# Fitting a minibinder to a STAS/SEC14 domain

A phenylalanine juts from a helix of our target, a STAS/SEC14 domain-containing protein from Photobacterium. Around it lies a hydrophobic patch bordered by charged residues.

Target: MLTMINLDIENAVAFSIDSKVTEDDMKRILLDAQAKTELHGKVVIFEQIENFDGIEFSALLEEVRYLFHAGISHVAKVAVVADKKWIEKIVKVEDKLFRKIDIKFFLPEEKDQAITFLKQQ

Starting binder, 91 residues in three helices: MSKLEKNKKKIQELIELMKALMEAFEDIKKEEGIDQKDFEKMYKRMQEFLEWLKKARETGNLEEVKENVEIFLEDLKKMWKEVMEKKKKKQ

The predicted pose of the binder on its target:
């Protein structure tokens, strides 16, 4: 299940994932990312992982489409908040896709630090 | 940076995205229990596009790459839909 989060950061695309990421979930995330890129030029991403049961292949295809067309440089920072047991699995995918992006991983108790990291210029 | 260098850089980014996608697909095969034959067919399509991209990078023709990316992504979506429909019928 995907839940969009409102952070006190105008250009943040923030969401929580609990279970599997579907194509529809990804499209919702990417719609917000496109809108905020148009308004602000760059976005920061806040990913909160409550439980991770993988990602639909069609969701990955939508993400690849977005990253190619928008350009990776439009994503300034990515903060991933997840329990230790999920970090290794997420790092494999995210670190490769976001190689040129300033991405950091945070434990659930470090959520405030993740928000601070996203606010840094 | 010249236009040609910018184009090559963007195509290189897509090459890296394709490599990551192929790795993620290996994990999805395990999680979804995809038949080996279906996996190999889709993986080969991805490998062929990756090799095509490497050649396209040398010319820096970004407009051609943009067109072929859309064709490739639609091909994969169609193949995946067929795989998932086949799996449904076995249930």
């Amino acid at each position: 299940m995907l839940t969009m989060i409102n952070l006190d950061i105008e250009n943040a695309v923030a969401f929580s994932i609990d279970s599997k990421v579907t194509e529809d979930d990804m499209k919702r995330i990417l719609l917000d990312a496109q809108a905020k890129t148009e308004l602000h030029g760059k976005v920061v991403i806040f990913e909160q992982i409550e439980n991770f049961d993988g990602i639909e292949f069609s969701a990955l295809l939508e993400e690849v489409r977005y990253l190619f067309h928008a350009g990776i440089s439009h994503v300034a920072k990515v903060a991933v908040v997840a329990d230790k047991k999920w970090i290794e699995k997420i790092v494999k995918v995210e670190d490769k896709l976001f190689r040129k992006i300033d991405i950091k991983f945070f434990l659930p108790e470090e959520k405030d630090q993740a928000i601070t990291f996203l606010k840094q210029q | 940076m010249s236009k040609l260098e910018k184009n090559k850089k963007k195509i290189q980014e897509l090459i890296e995205l394709m490599k990551a996608l192929m790795e993620a697909f290996e994990d999805i095969k395990k999680e979804e229990g995809i038949d080996q034959k279906d996996f190999e067919k889709m993986y080969k399509r991805m490998q062929e596009f990756l090799e095509w991209l490497k050649k396209a990078r040398e010319t820096g023709n970004l407009e051609e790459v943009k067109e072929n990316v859309e064709i490739f992504l639609e091909d994969l979506k169609k193949m995946w839909k067929e795989v998932m429909e086949k799996k449904k019928k076995k249930q």

That phenylalanine is the target's F68, and its F57 marks the patch's other end. All structures and binding outcomes here are computed, not measured. Each design edits the running best. Edited positions belong to the binder, and the partners they touch belong to the target.

## Design 1

Problem: Could A to L at position 24, E to D at 70 and L to F at 73 boost binding? A24 grazes L60, E70 bonds with R65 and H69, and L73 touches L61 and R65.

Solution: Yes, predicted binding improves, making this the running best. L24 nestles among L60, V93, K96 and L97, D70 keeps both bonds, and F73 adds V64 and F68. Fuller hydrophobic packing probably helps.

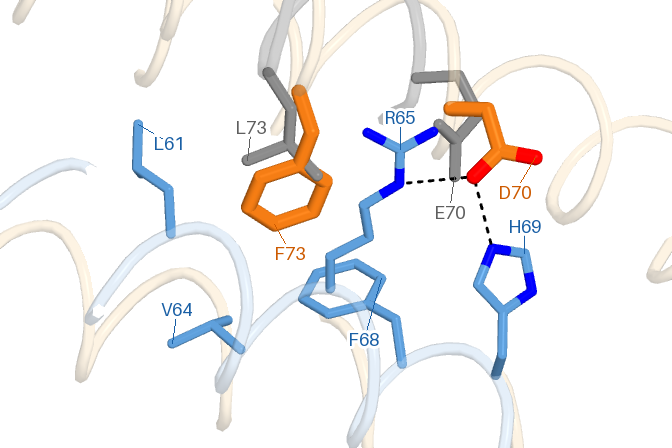
Binder edits L73F and E70D near the target's V64, R65 and H69, with old side chains gray, new ones orange and target residues blue. In every panel, a dashed line is a polar contact in that particular model; the description keeps to bonds found in a majority of the models.

## Design 2

Problem: Should L to F at position 21 with L to V at 76 count as a gain? L21 covers F57, L60, L61 and V64, while L76 meets L61.

Solution: No, predicted binding is neutral, so design 1 stays. F21 keeps the same partners and V76 adds F57, suggesting some freedom in hydrophobic shape.

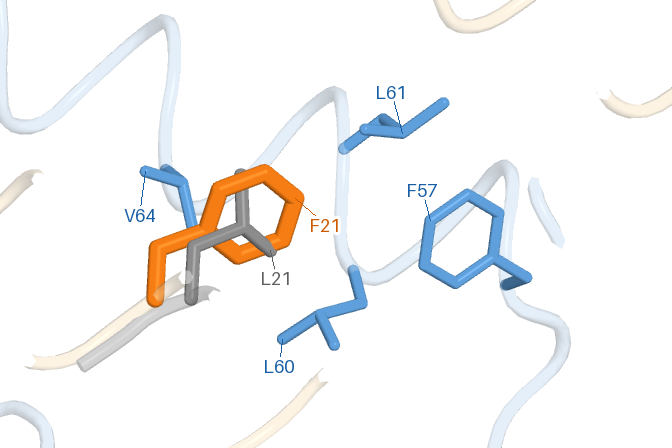
Binder edit L21F beside the target's F57, L60, L61 and V64.

## Design 3

Problem: Could E to N at position 16 and F to L at 73 tighten the hold? E16 pairs with K100, and F73 spans L61, V64, R65 and F68.

Solution: No, the modelled hold stays similar. The salt bridge disappears and L73 gives up V64 and F68, so neither that bridge nor the ring looks essential.

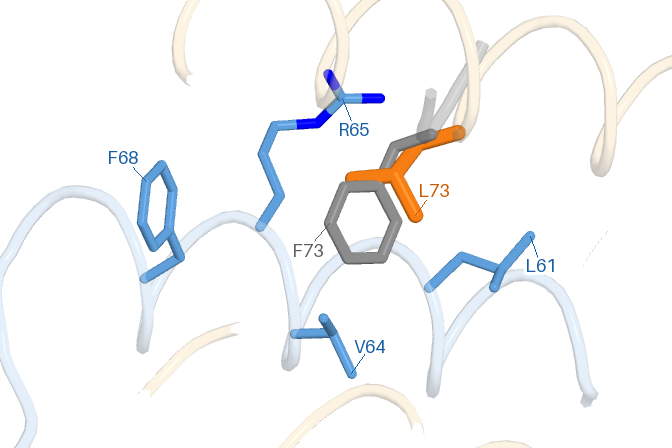
Binder edit F73L beside the target's L61, V64, R65 and F68.

## Design 4

Problem: Which way do K to R at position 66 and L to A at 76 shift affinity? K66 brushes H69, and L76 touches L61.

Solution: Neither way; predicted affinity is about unchanged. R66 remains peripheral and A76 still reaches L61, so position 76 apparently needs little bulk.

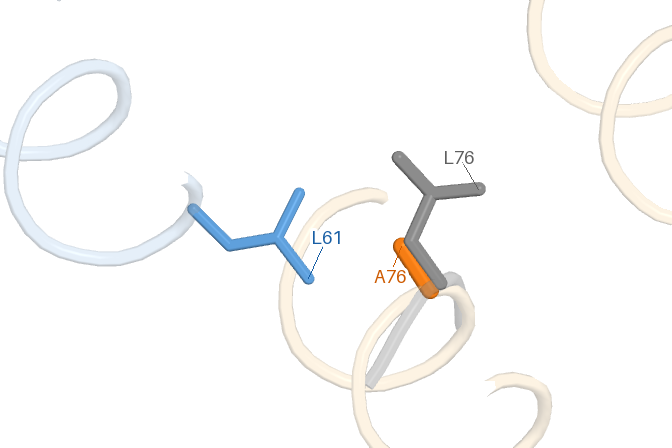
Binder edit L76A beside the target's L61.

## Design 5

Problem: Would K to R at position 10 and L to Y at 14 grip more firmly? K10 skims the stretch around F68, and L14 rests on F68.

Solution: No, the computed grip is about as firm. Both newcomers hydrogen-bond to F68's backbone, and R10 also to H69's, perhaps merely replacing bonds to water.

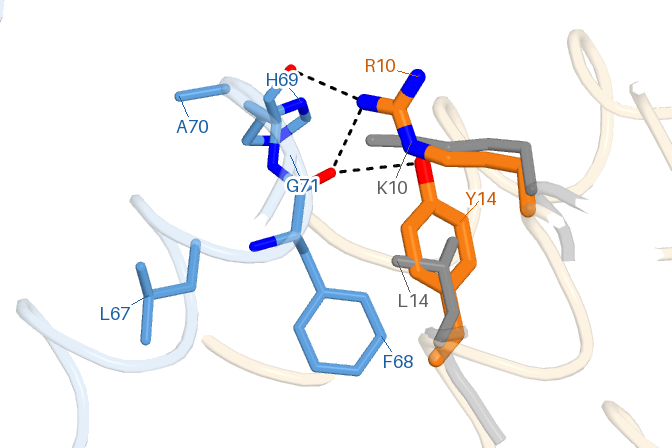
Binder edits K10R and L14Y near the target's F68 and H69.

## Design 6

Problem: Do E to D at position 23, L to V at 53 and F to L at 73 make a stronger partner? Binder E23 leans on K96, L53 grazes F68, and F73 spans L61, V64, R65 and F68.

Solution: No, a predicted equivalent. D23 keeps K96, V53 loses contact and L73 retreats to L61 and R65. Binder K10 and K66 now meet F68, possibly compensating.

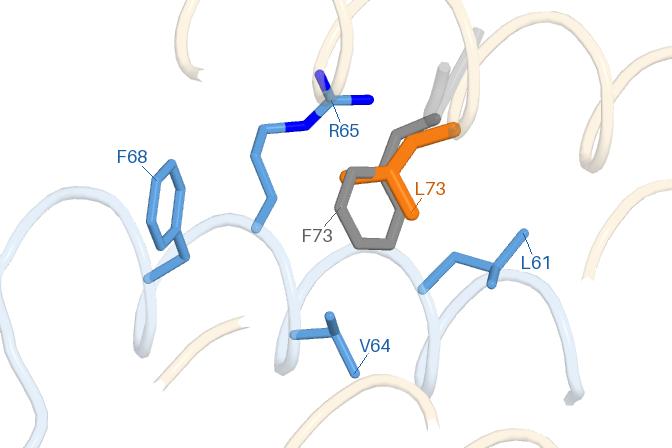
Binder edit F73L near the target's L61, V64, R65 and F68.

## Design 7

Problem: Could L to M at position 17 and K to H at 81 boost binding? L17 lies against V64, L67 and F68, while K81 has no stable partner.

Solution: Yes, predicted binding rises, and this becomes the running best. M17 keeps those neighbours, and H81 hydrogen-bonds to the target's E23. That bond or methionine's flexible fit could be responsible.

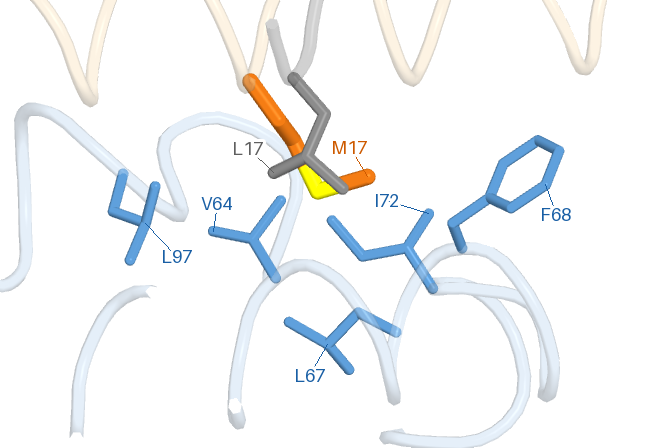
Binder edit L17M beside the target's V64, L67 and F68.

## Design 8

Problem: Is K to R at position 10 with E to V at 16 a gain? K10 now touches F68 and bonds to its backbone, while E16 pairs with K100.

Solution: No, modelled binding is neutral, so design 7 stays. R10 bonds to the F68 and H69 backbones, and V16 drops the salt bridge, which again looks dispensable.

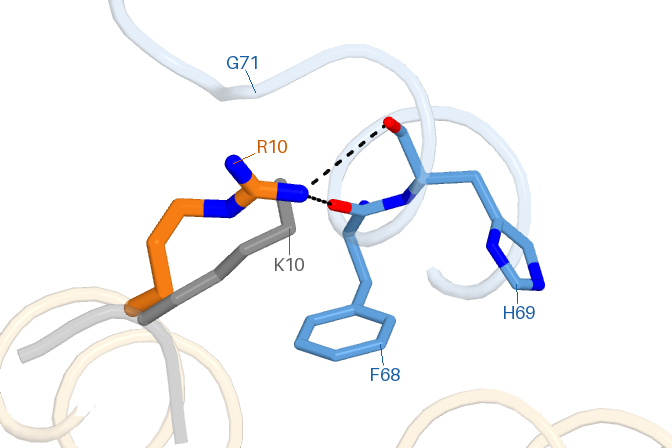
Binder edit K10R beside the target's F68, H69 and G71.

## Design 9

Problem: Could E to R at position 32, F to Y at 73 and K to E at 77 tighten the hold? E32 pairs with K20, F73 covers L61, V64 and R65, and K77 bridges the target's E23 and E62.

Solution: No, the predicted hold is far looser. Y73 hydrogen-bonds to E62, but R32 faces K20 and E77 faces the target's E23. Attraction turning into repulsion is the likely cause.

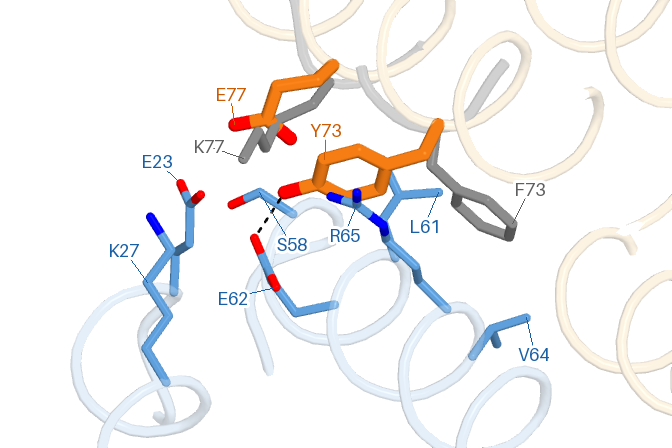
Binder edits K77E and F73Y near the target's E23, E62 and R65.

## Design 10

Problem: Which way do L to N at position 14, M to K at 46 and L to M at 76 shift affinity? L14 touches F68, M46 touches F57, and L76 meets F57 and L61.

Solution: Downward; predicted affinity drops. N14 adds a bond to F68's backbone, but K46 and M76 both leave F57. Uncovering that ring may be costly.

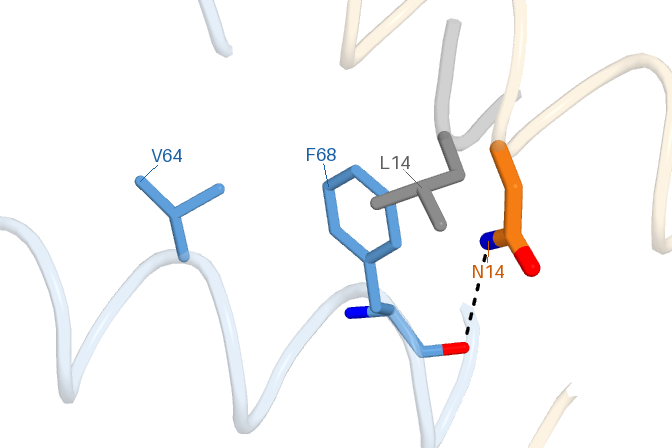
Binder edit L14N beside the target's V64 and F68.

## Design 11

Problem: Would E to A at position 32 and V to S at 65 grip more firmly? E32 pairs with K20, and V65 touches F68.

Solution: No, the computed grip is much as before. Both contacts vanish, suggesting that neither carries much weight.

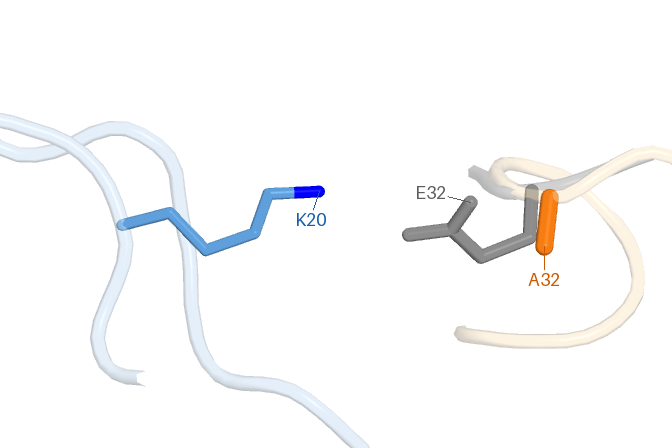
Binder edit E32A near the target's K20.

## Design 12

Problem: Do K to W at position 10 and L to W at 76 make a stronger partner? K10 holds F68, and L76 meets F57 and L61.

Solution: No, a weaker one is predicted. Both tryptophans keep those contacts and W10 adds G71, but binder L24 loses L60 and V93. The bulk may disturb the seating.

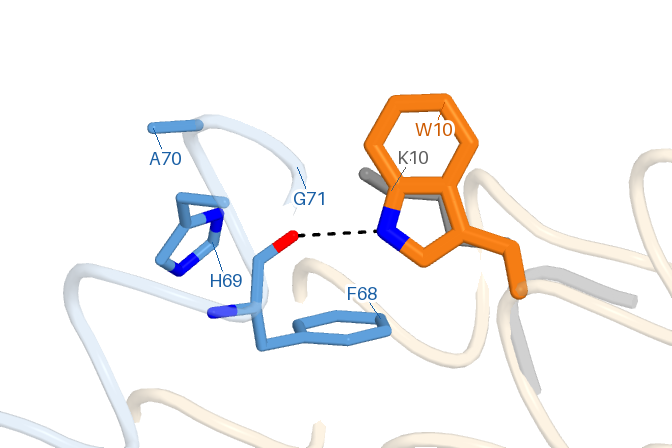
Binder edit K10W beside the target's F68 and G71.

## Design 13

Problem: Could E to S at position 23 and L to Y at 62 boost binding? Binder E23 grazes K96, and L62 touches F68.

Solution: No, predicted binding stays level. S23 hydrogen-bonds to K96 and Y62 keeps F68. Binder M17 and V65 slip off F68, perhaps offsetting any benefit.

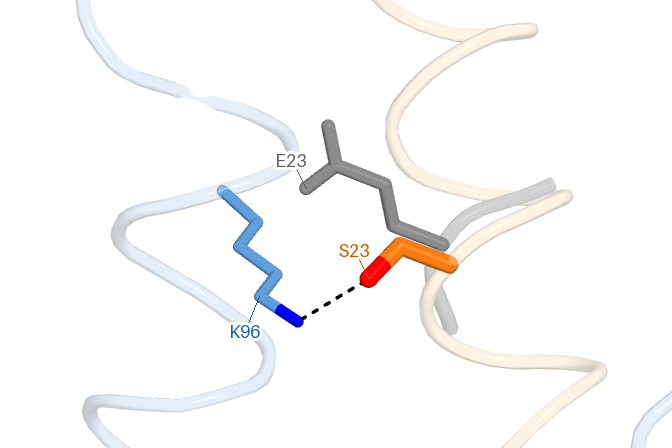
Binder edit E23S beside the target's K96.

## Design 14

Problem: Are L to F at position 21, F to M at 25 and F to A at 73 a gain? L21 covers F57, L60, L61 and V64, F25 touches F57, and F73 covers L61, V64 and R65.

Solution: No, modelled binding falls. F21 trades F57 for L97, M25 keeps F57, and A73 hardly reaches the target. With F21 tolerated in design 2, suspicion falls on the other edits, especially the gap left by alanine.

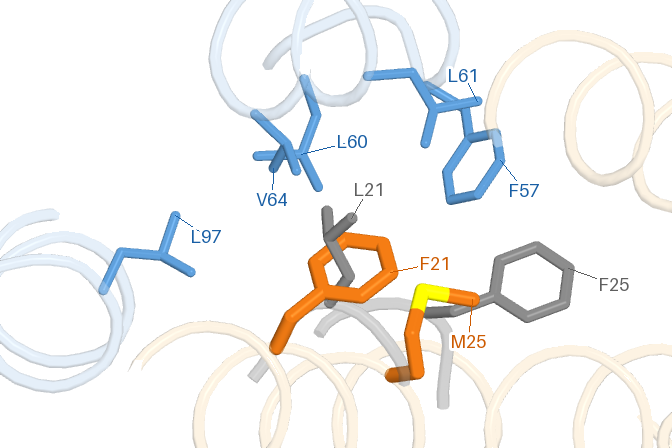
Binder edits L21F and F25M near the target's F57, L60 and L97.

## Design 15

Problem: Could M to L at position 17, L to Q at 24 and E to V at 32 tighten the hold? M17 touches V64, L67 and F68, L24 sits among L60, V93, K96 and L97, and E32 pairs with K20.

Solution: No, the predicted hold loosens. L17 keeps its partners, V32 has none, and Q24 retains only L60. Polar glutamine probably suits this greasy hollow poorly, though reverting position 17 may contribute.

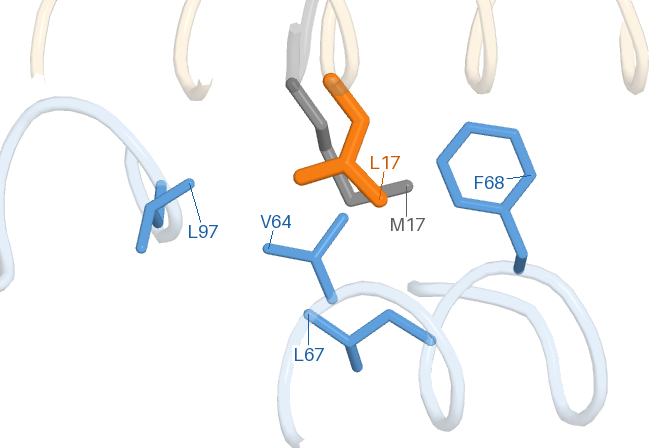
Binder edit M17L beside the target's V64, L67 and F68.

## Design 16

Problem: Which way do K to Q at position 10 and L to F at 14 shift affinity? Both original residues touch F68, and K10 bonds to its backbone.

Solution: Downward, by prediction. F14 stays on F68, but Q10 loses the bond, and binder M17 and L21 leave V64. The first helix may sit less snugly.

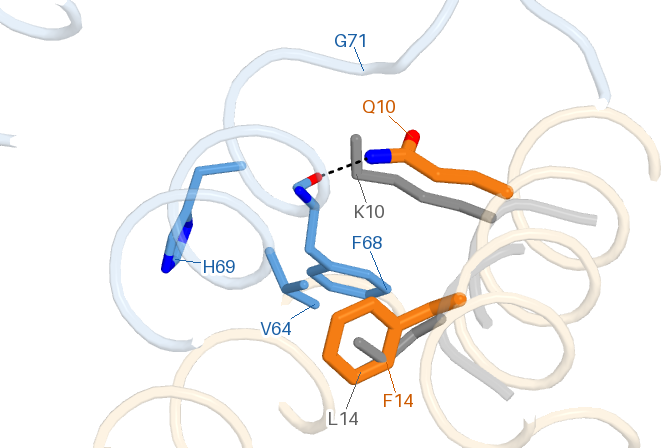
Binder edits K10Q and L14F near the target's V64 and F68.

## Design 17

Problem: Would M to W at position 17 and D to R at 70 grip more firmly? M17 touches V64, L67 and F68, while D70 bonds with R65 and H69.

Solution: No, the computed grip is far weaker. W17 trades F68 for I72 and L97, and R70 loses both partners. Crowding and a positive charge near R65 could each hurt.

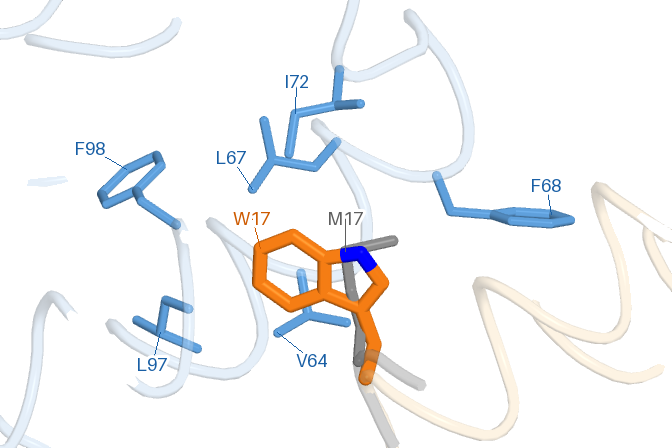
Binder edit M17W among the target's V64, L67, F68, I72 and L97.

## Design 18

Problem: Do M to L at position 17, E to M at 32 and M to W at 42 make a stronger partner? M17 touches V64, L67 and F68, E32 pairs with K20, and M42 touches F57.

Solution: No, a much weaker one is predicted. L17 and W42 keep their partners, while M32 has none and binder K10 leaves F68. Tryptophan's bulk is a suspect, but the contacts do not explain so large a drop.

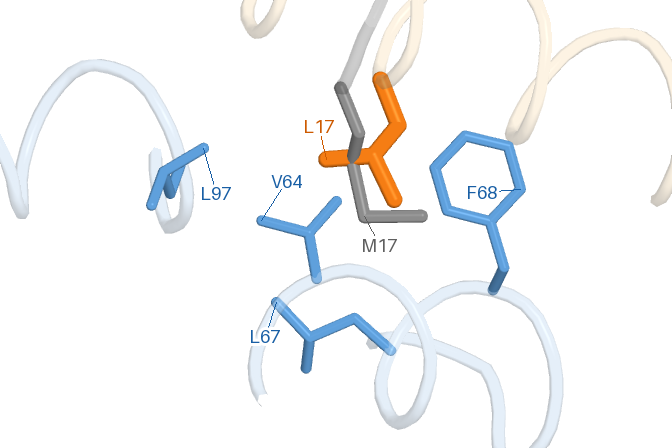
Binder edit M17L near the target's V64, L67, F68 and L97.

## What this target wants

Design 7 is the overall best, with far better predicted binding than the start. It carries L24, D70 and F73 from design 1, plus M17 and H81.

Final binder: MSKLEKNKKKIQELIEMMKALMELFEDIKKEEGIDQKDFEKMYKRMQEFLEWLKKARETGNLEEVKENVDIFFEDLKKMWHEVMEKKKKKQ

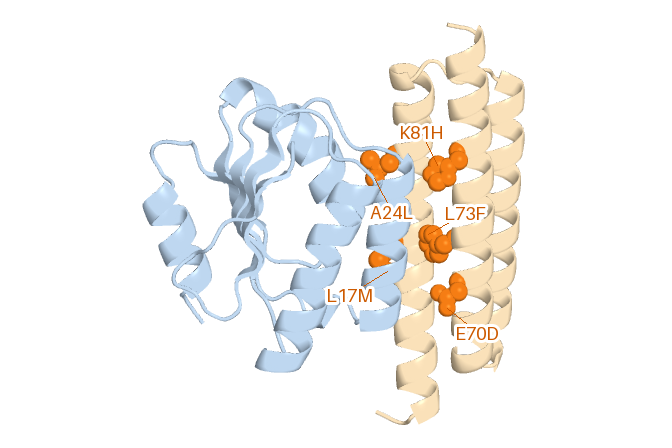
The final complex, with the target pale blue, the binder pale orange and side chains that differ from the start as orange spheres.

The predictions favor hydrophobic cover from the target's F57 to its F68. On the binder, that means methionine at 17, leucine at 14 and 24, and leucine or phenylalanine at 21 and 73. Binder F25, I28, M42, M46 and W80 surround the target's F57.

At the rim, they favor lysine or arginine at 10 for the target's F68 backbone, an acid at 70 for its R65, lysine at 77 for its E23 and E62, and histidine at 81 for its E23. The salt bridges from binder positions 16 and 32 appear optional.

The predictions argue against charge reversals at 32, 70 and 77, polar residues at 24 and 46, alanine at 73, and tryptophan at 10, 17, 42 and 76. These edits all come in combinations, so their individual effects remain inferences.